# Designing a nanobody against a gene transfer agent family protein

The target is a gene transfer agent family protein from Hyphomicrobiales.

Target sequence: MANKNRGEVSFEASGKMWTMKVGTSAMCEIEAATGKSIAEVGQALGDQKTATITLLRAVFWGALQDQHEGTTLKEAGSLMDEVGVQRVGELIGEAFQLAFPQKTAGASDPRKATAA

Starting nanobody, numbered sequentially along the chain: EVQLLESGGGEVQPGGSLRLSCAASGFTIGDYAMSWYRQAPGKQREWVSTIFSVLITQYAESVKGRFTISRDNAKNTLYLQMSSLRAEDTAVYYCAKLKGFSLFGPDDEERVDYWGQGTLVTVKP

Backbone model:
């Protein structure tokens, strides 16, 4: 049973392995911290007009709570400083991808790439 | 009249690098989620990467750590920086504009709105 099958994403910081998971508990923590439903959070993070650093930190923090209970928002901010905001965005993107797998309905792809 | 024009494909040796570009017209690239897809001959199209905001990106497992998606809003252009290329990366690469914004991919999101024409990447033995 791999960590990915349980929706877990790991990274190293400060000589320690950290594990993120966007499960029900994380979603509840994110909703409480942001005052937004989880659907609203996903929309806000996907829109450059509303994707604030405050929102990013809250989501990152919430995803740490499953295995790192007691990590504060301030400590999550310090981790973001260490690993970089771009890297945090990649980690969050992966964690949500694992929690909400893309629904593949079939081919809406170009049928042949060689058509002019 | 949305247009997506890919460029930067070509032949490259294993372990090499390429940067693909996708020039967008008819819309503002920063207002939408944008993706790269690829299709090898005789295979189903597969998702490669999505950028939702400047801070949040997602990657297929097969390309993670080797490919980087980015965009330049001033040039209205999407990029895919590919490195450590392998034979299995040989494919036509397509730029795609998505219909809306969401990290979750619910049924009301995640559908491709427009496709580019594609650019061929060939990784030689």
């Amino acid at each position: 049973m791999a960590n990915k099958n349980r929706g877990e994403v790991s990274f190293e910081a400060s000589g320690k392995m950290w594990t993120m998971k966007v499960g029900t508990s994380a979603m509840c923590e994110i909703e409480a911290a942001t005052g937004k439903s989880i659907a609203e959070v996903g929309q806000a993070l996907g829109d450059q007009k509303t994707a604030t650093i405050t929102l990013l930190r809250a989501v990152f923090w919430g995803a740490l709570q499953d295995q790192h209970e007691g990590t504060t928002l301030k400590e999550a901010g310090s981790l973001m400083d260490e690993v970089g905001v771009q890297r945090v965005g990649e980690l969050i993107g992966e964690a949500f991808q694992l929690a909400f797998p893309q629904k593949t309905a079939g081919a809406s792809d170009p049928r042949k790439a060689t058509a002019a | 009249e949305v247009q997506l024009l890919e460029s930067g494909g070509g032949e490259v040796q294993p372990g090499g690098s390429l940067r693909l570009s996708c020039a967008a017209s008819g819309f503002t690239i920063g207002d939408y989620a944008m993706s790269w897809y690829r299709q090898a001959p005789g295979k189903q199209r597969e998702w490669v990467s999505t950028i939702f905001s400047v801070l949040i990106t997602q990657y297929a497992e097969s390309v993670k750590g080797r490919f980087t998606i980015s965009r330049d809003n001033a040039k209205n252009t999407l990029y895919l920086q590919m490195s450590s290329l392998r034979a299995e990366d040989t494919a036509v690469y397509y730029c795609a504009k998505l219909k809306g914004f969401s990290l979750f991919g619910p049924d009301d999101e995640e559908r491709v709105d427009y496709w580019g024409q594609g650019t061929l990447v060939t990784v030689k033995p």

All structures and effects on binding are computed by a model, not measured.

## CDR3 and CDR2 against the target's helices

Step 1 makes F104W in CDR3, and predicted binding is essentially unchanged. Phe104 lies against target Ile38, Ala39, Gly42, Phe96 and Phe100. The larger tryptophan loses Gly42 and Phe96, while binder Phe101 gains target Gln43. Extra bulk seems to offer no net benefit, and the starting design remains the running best.

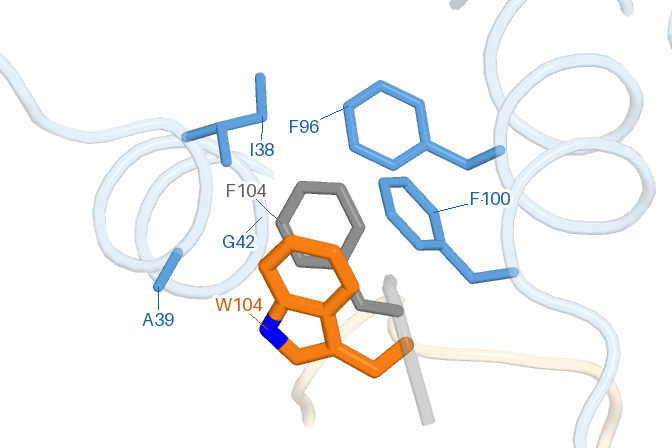
F104W, with the old side chain gray, the new one orange, and target Ile38, Ala39, Gly42, Phe96 and Phe100 blue. Here and below, any dashes link polar atoms that lie close in one sampled model; the text goes by what most predictions agree on, which may be fewer bonds.

Step 2, I56T+E109M, scores far below the running best. In CDR2, Ile56 rests on target Leu45, Leu56 and Gly89, whereas Glu109 in CDR3 has no stable partner. The model cannot place the variant reliably. Putting a smaller, polar threonine on a hydrophobic patch is the likelier cause, although the changes are not separated.

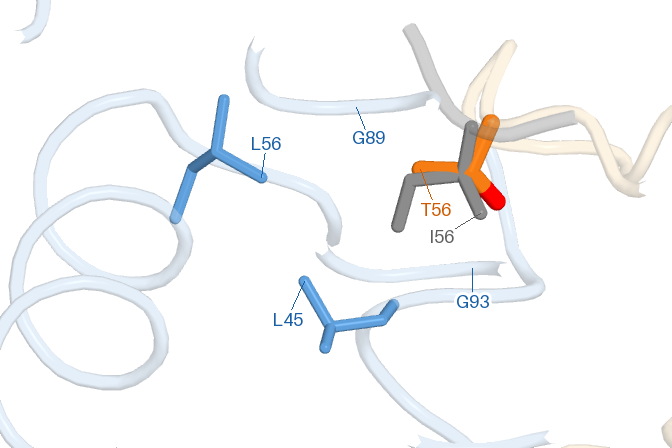
I56T, overlaid on the earlier pose, with target Leu45, Leu56, Gly89 and Gly93.

In step 3, S53N in CDR2 improves predicted binding. Serine only grazes target Leu45 and Ala51; asparagine hydrogen-bonds to the backbone of target Leu45 and Gly46 and leans on Gln48. Its longer, polar side chain plausibly reaches groups that serine cannot. The pose also shifts, bringing binder Leu55 against target Gln86 and drawing binder Phe104 away from target Gly42 and Phe96. S53N is carried forward.

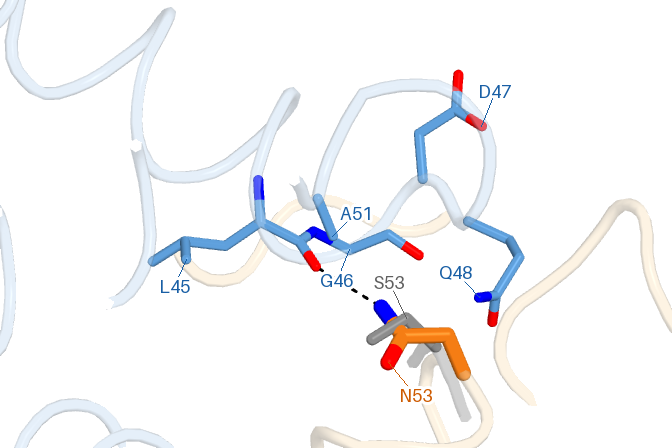
S53N beside target Leu45, Gly46, Gln48 and Ala51.

## Around target Gln43 and Gly46

Step 4 tries F101S in CDR3 and scores about level with the running best. The ring covers target Gln43, Gly46 and Asp47, while serine touches only Gly46. Binder Asn53 and Ser102 also each lose a hydrogen bond to the target backbone. The contacts do not explain why these losses cost so little. Phe101 stays.

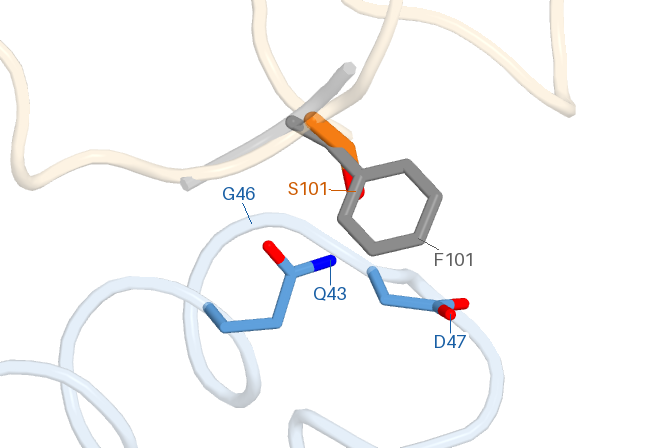
F101S with target Gln43, Gly46 and Asp47.

With F52Y+P106N, step 5 leaves predicted binding about the same. Either aromatic ring at CDR2 position 52 sits on target Gly46, so the added hydroxyl appears tolerated. In CDR3, position 106 exchanges glancing contact with target Phe100 and Pro101 for an equally light touch on Gln97. Other contacts come and go, and neither change is kept.

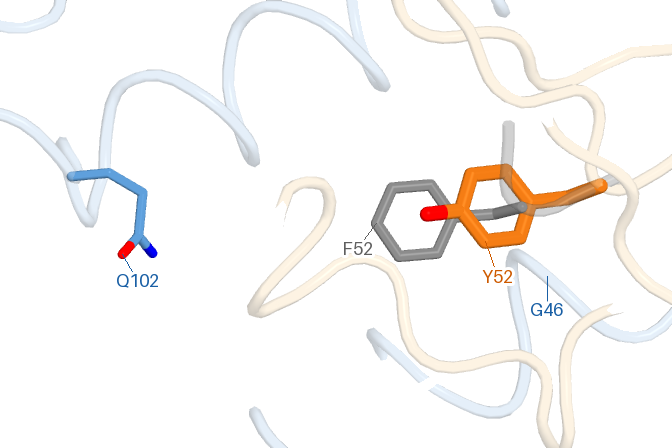
F52Y near target Gly46 and Gln102.

Step 6, S102D in CDR3, is neither favored nor disfavored by the calculation. Aspartate still touches target Gln43 but lacks the hydroxyl with which serine can bond to that backbone. The pose shifts and binder Phe104 regains target Gly42 and Phe96, which may offset the loss. The running best stands.

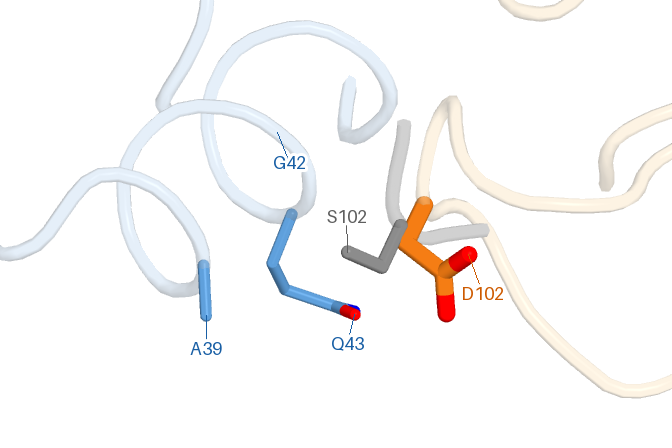
S102D alongside target Ala39, Gly42 and Gln43.

## The CDR2 face and its CDR3 neighbors

Step 7 combines I56N+S102H and is predicted to bind far worse. In the running best, Ile56 contacts target Gly89 and Ile92, and Ser102 bonds to the backbone of target Gln43. No dependable pose emerges for the variant. Since position 102 tolerates aspartate, suspicion again falls on a polar residue at 56, though histidine could contribute.

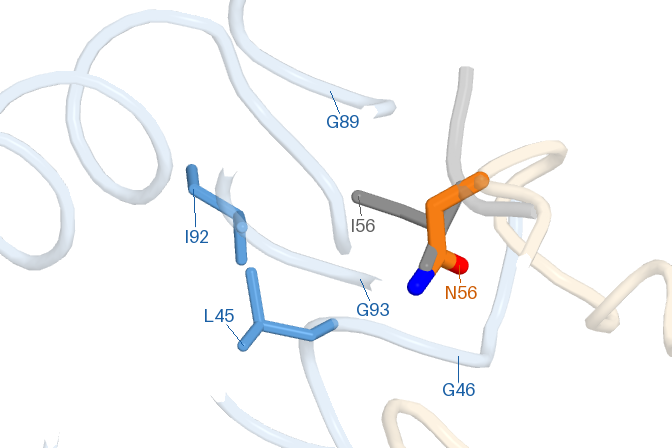
I56N, overlaid on the earlier pose, with target Leu45, Gly89 and Ile92.

At step 8, N53I sharply reduces predicted binding. Isoleucine's side chain cannot make asparagine's hydrogen bonds to the backbone of target Leu45 and Gly46, and the nanobody's placement becomes uncertain. A branched hydrocarbon probably suits this exposed, polar backbone poorly.

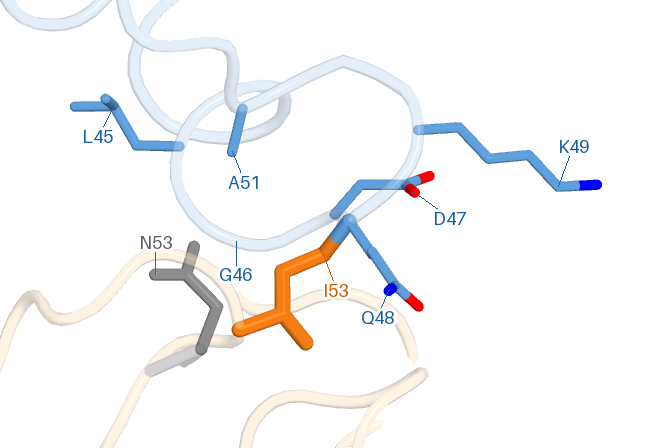
N53I with target Leu45, Gly46, Asp47 and Gln48.

Step 9, N53M+L55F, is strongly disfavored. Methionine likewise removes the Asn53 amide, while phenylalanine replaces a leucine nestled against target Leu56, Val85 and Gln86. There is no trustworthy pose from which to read new contacts. Given step 8, the change at 53 could suffice to explain the drop, so this pair says little about position 55.

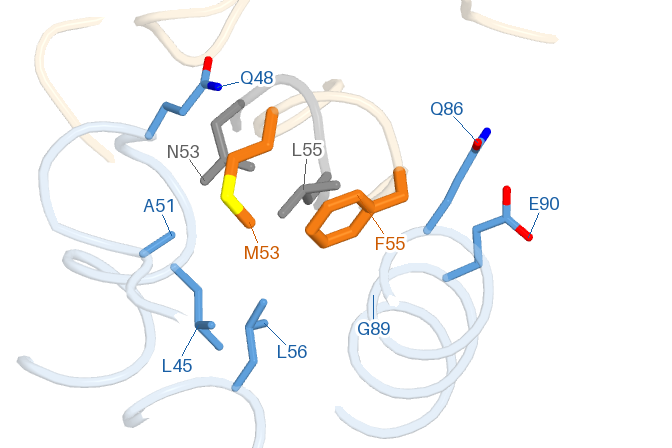
N53M+L55F among target Leu45, Gln48, Ala51, Leu56 and Gln86.

Step 10 introduces F52R, and the design is much less likely to bind, by the model. Phe52 lies on target Gly46, where the absence of a side chain lets a ring approach the backbone. The arginine variant has no well-defined pose. Tyrosine's acceptance here suggests that the site prefers a flat aromatic face to a flexible, charged chain.

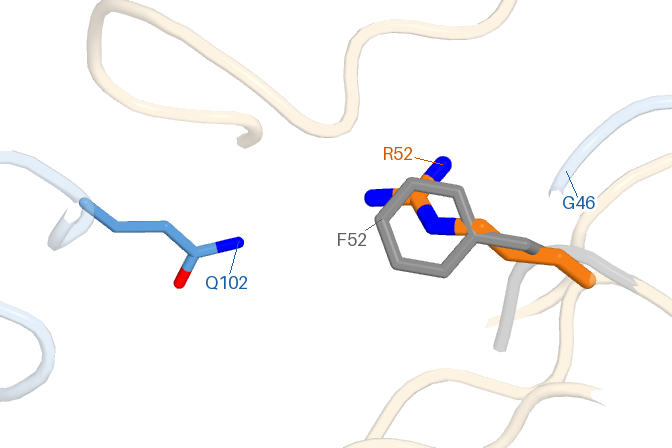
F52R next to target Gly46 and Gln102.

Step 11 pairs Q58D+G105F and scores far below the running best. Gln58 in CDR2 hydrogen-bonds to the target's Gly93 backbone and to Gln102, and rests against Gln97; Gly105 in CDR3 just brushes target Phe100. The variant's position is unresolved. Aspartate is shorter and cannot donate hydrogen bonds as the amide does, while phenylalanine could crowd or stiffen the loop. Either change might be responsible.

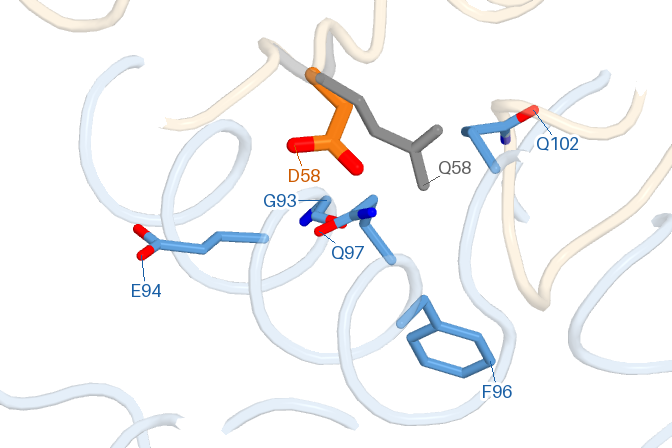
Q58D, overlaid on the earlier pose, with target Gly93, Glu94, Gln97 and Gln102.

For L55T, step 12, predicted binding is greatly reduced. Leucine reaches target Leu56, Val85 and Gln86, but with threonine the model settles on no clear arrangement. The shorter, more polar side chain presumably covers too little of this largely hydrophobic patch.

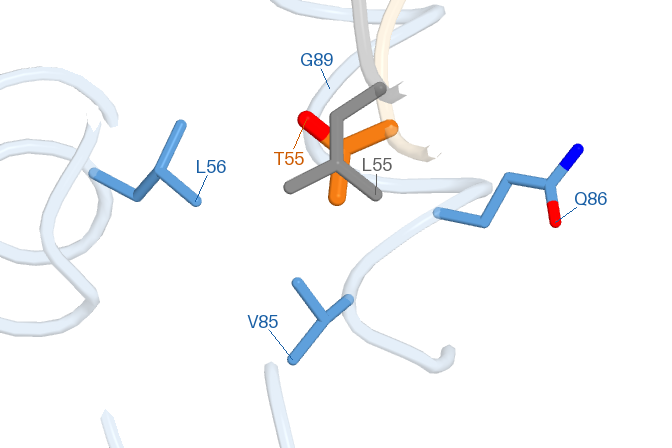
L55T facing target Leu56, Val85, Gln86 and Gly89.

## The patches around target Phe96 and Leu56

Step 13 makes L103F in CDR3, which the calculation strongly disfavors. Leu103 fits against target Gly42, Leu45 and Phe96, and its backbone bonds to that of Gly42. Phenylalanine is also hydrophobic, yet it yields no reliable pose, suggesting a space that selects for size and shape. The running best still carries only S53N.

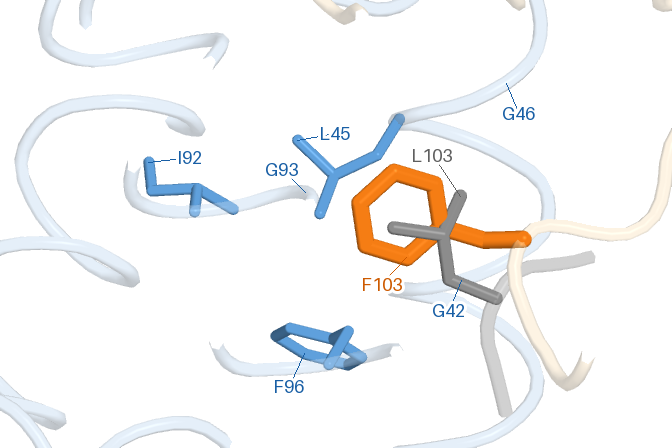
L103F amid target Gly42, Leu45, Ile92 and Phe96.

Step 14, L55F+F104L, is predicted to bind better. Phe55 keeps target Leu56 and Val85 and trades Gln86 for Ala51 and Ile53, a more hydrophobic set of partners. Leu104 retains target Ile38, Ala39 and Phe100 and adds Phe96, although binder Ser102 loses its bond to target Gln43. Better nonpolar packing at either site could explain the gain, and both changes join the running best. The result also points to methionine as the likelier problem in step 9.

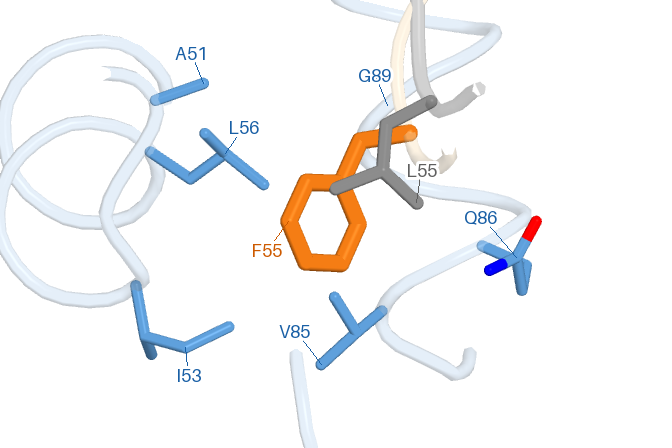
L55F with target Ala51, Ile53, Leu56 and Val85.

## The edge near target Gln97 and Gln102

Step 15 adds Y59R+D107N and scores above the running best. At CDR2 position 59, arginine keeps the hydrogen bond that tyrosine makes through its backbone to target Gln97. In CDR3, Asp107 simply touches target Gln102, whereas Asn107 bonds to it through its own backbone. Binder Val54 now packs against target Gln48 and offers it a backbone hydrogen bond, and binder Leu104 reaches target Gly42. The benefit may come from subtle settling of the loops, with neither change separately credited. Both are kept.

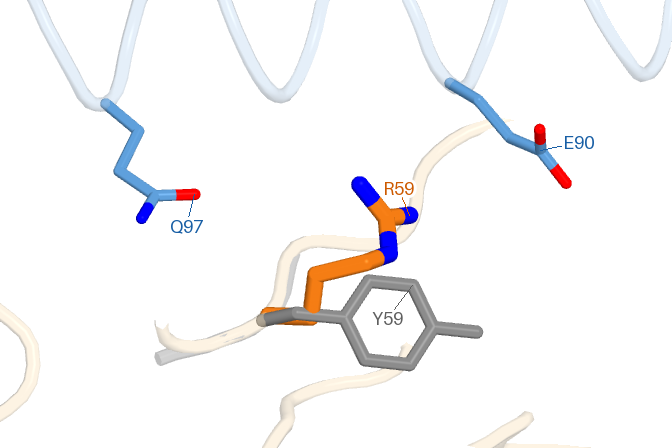
Y59R near target Glu90 and Gln97.

In step 16, D108R in CDR3 makes no appreciable difference to predicted binding. Aspartate has no consistent partner; arginine reaches target Gln102, while binder Leu104 loses target Gly42. Tolerance of a charge reversal suggests a peripheral position, and the change is not kept.

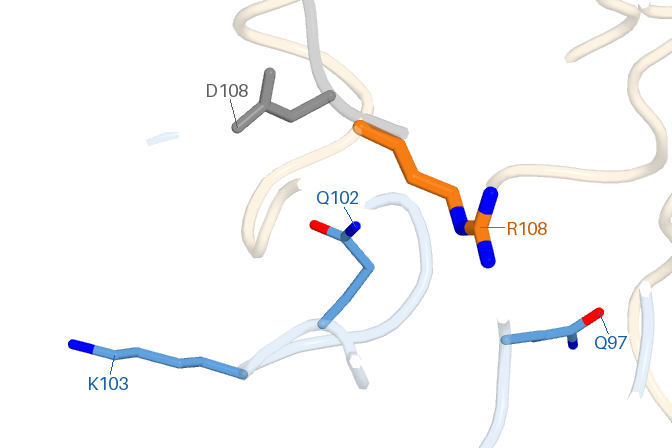
D108R beside target Gln97, Gln102 and Lys103.

## The whole interface

The best design overall comes from step 15. It carries S53N+L55F+Y59R+F104L+D107N and is predicted to bind far better than the start, with a confidently modelled interface.

Final sequence: EVQLLESGGGEVQPGGSLRLSCAASGFTIGDYAMSWYRQAPGKQREWVSTIFNVFITQRAESVKGRFTISRDNAKNTLYLQMSSLRAEDTAVYYCAKLKGFSLLGPNDEERVDYWGQGTLVTVKP

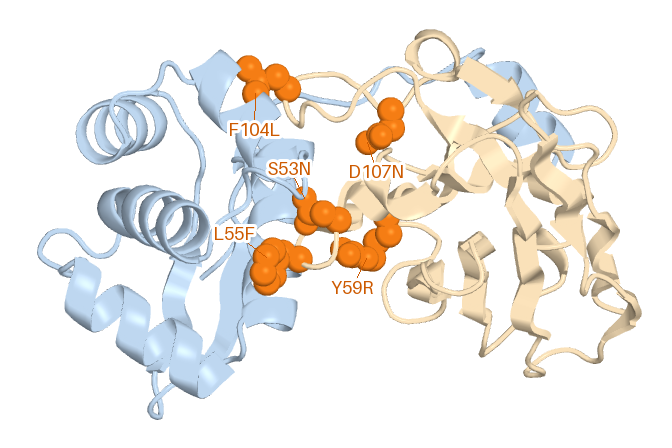
The final complex, with the target pale blue, the binder pale orange and side chains that differ from the start as orange spheres.

The predictions favor a binder that covers the target's hydrophobic helical surfaces and hydrogen-bonds to the backbone beside them. In CDR2, this means an aromatic ring at 52, asparagine at 53, a sizeable hydrophobic residue at 55 and, judging from paired changes, isoleucine at 56 and glutamine at 58. In CDR3, leucine is preferred at 103, while 104 accepts leucine, phenylalanine or tryptophan. Arg59 and Asn107 are favored together, and positions 101, 102, 106 and 108 appear more forgiving.

The modelled framework adds Trp47 against target Gln97, and salt bridges from Glu61 to target Lys4 and from Lys64 to target Glu94, though no step tests these.

By the same predictions, the choices to avoid are arginine at 52, hydrophobic replacements at 53, small polar residues at 55 or 56, and a bulky ring at 103.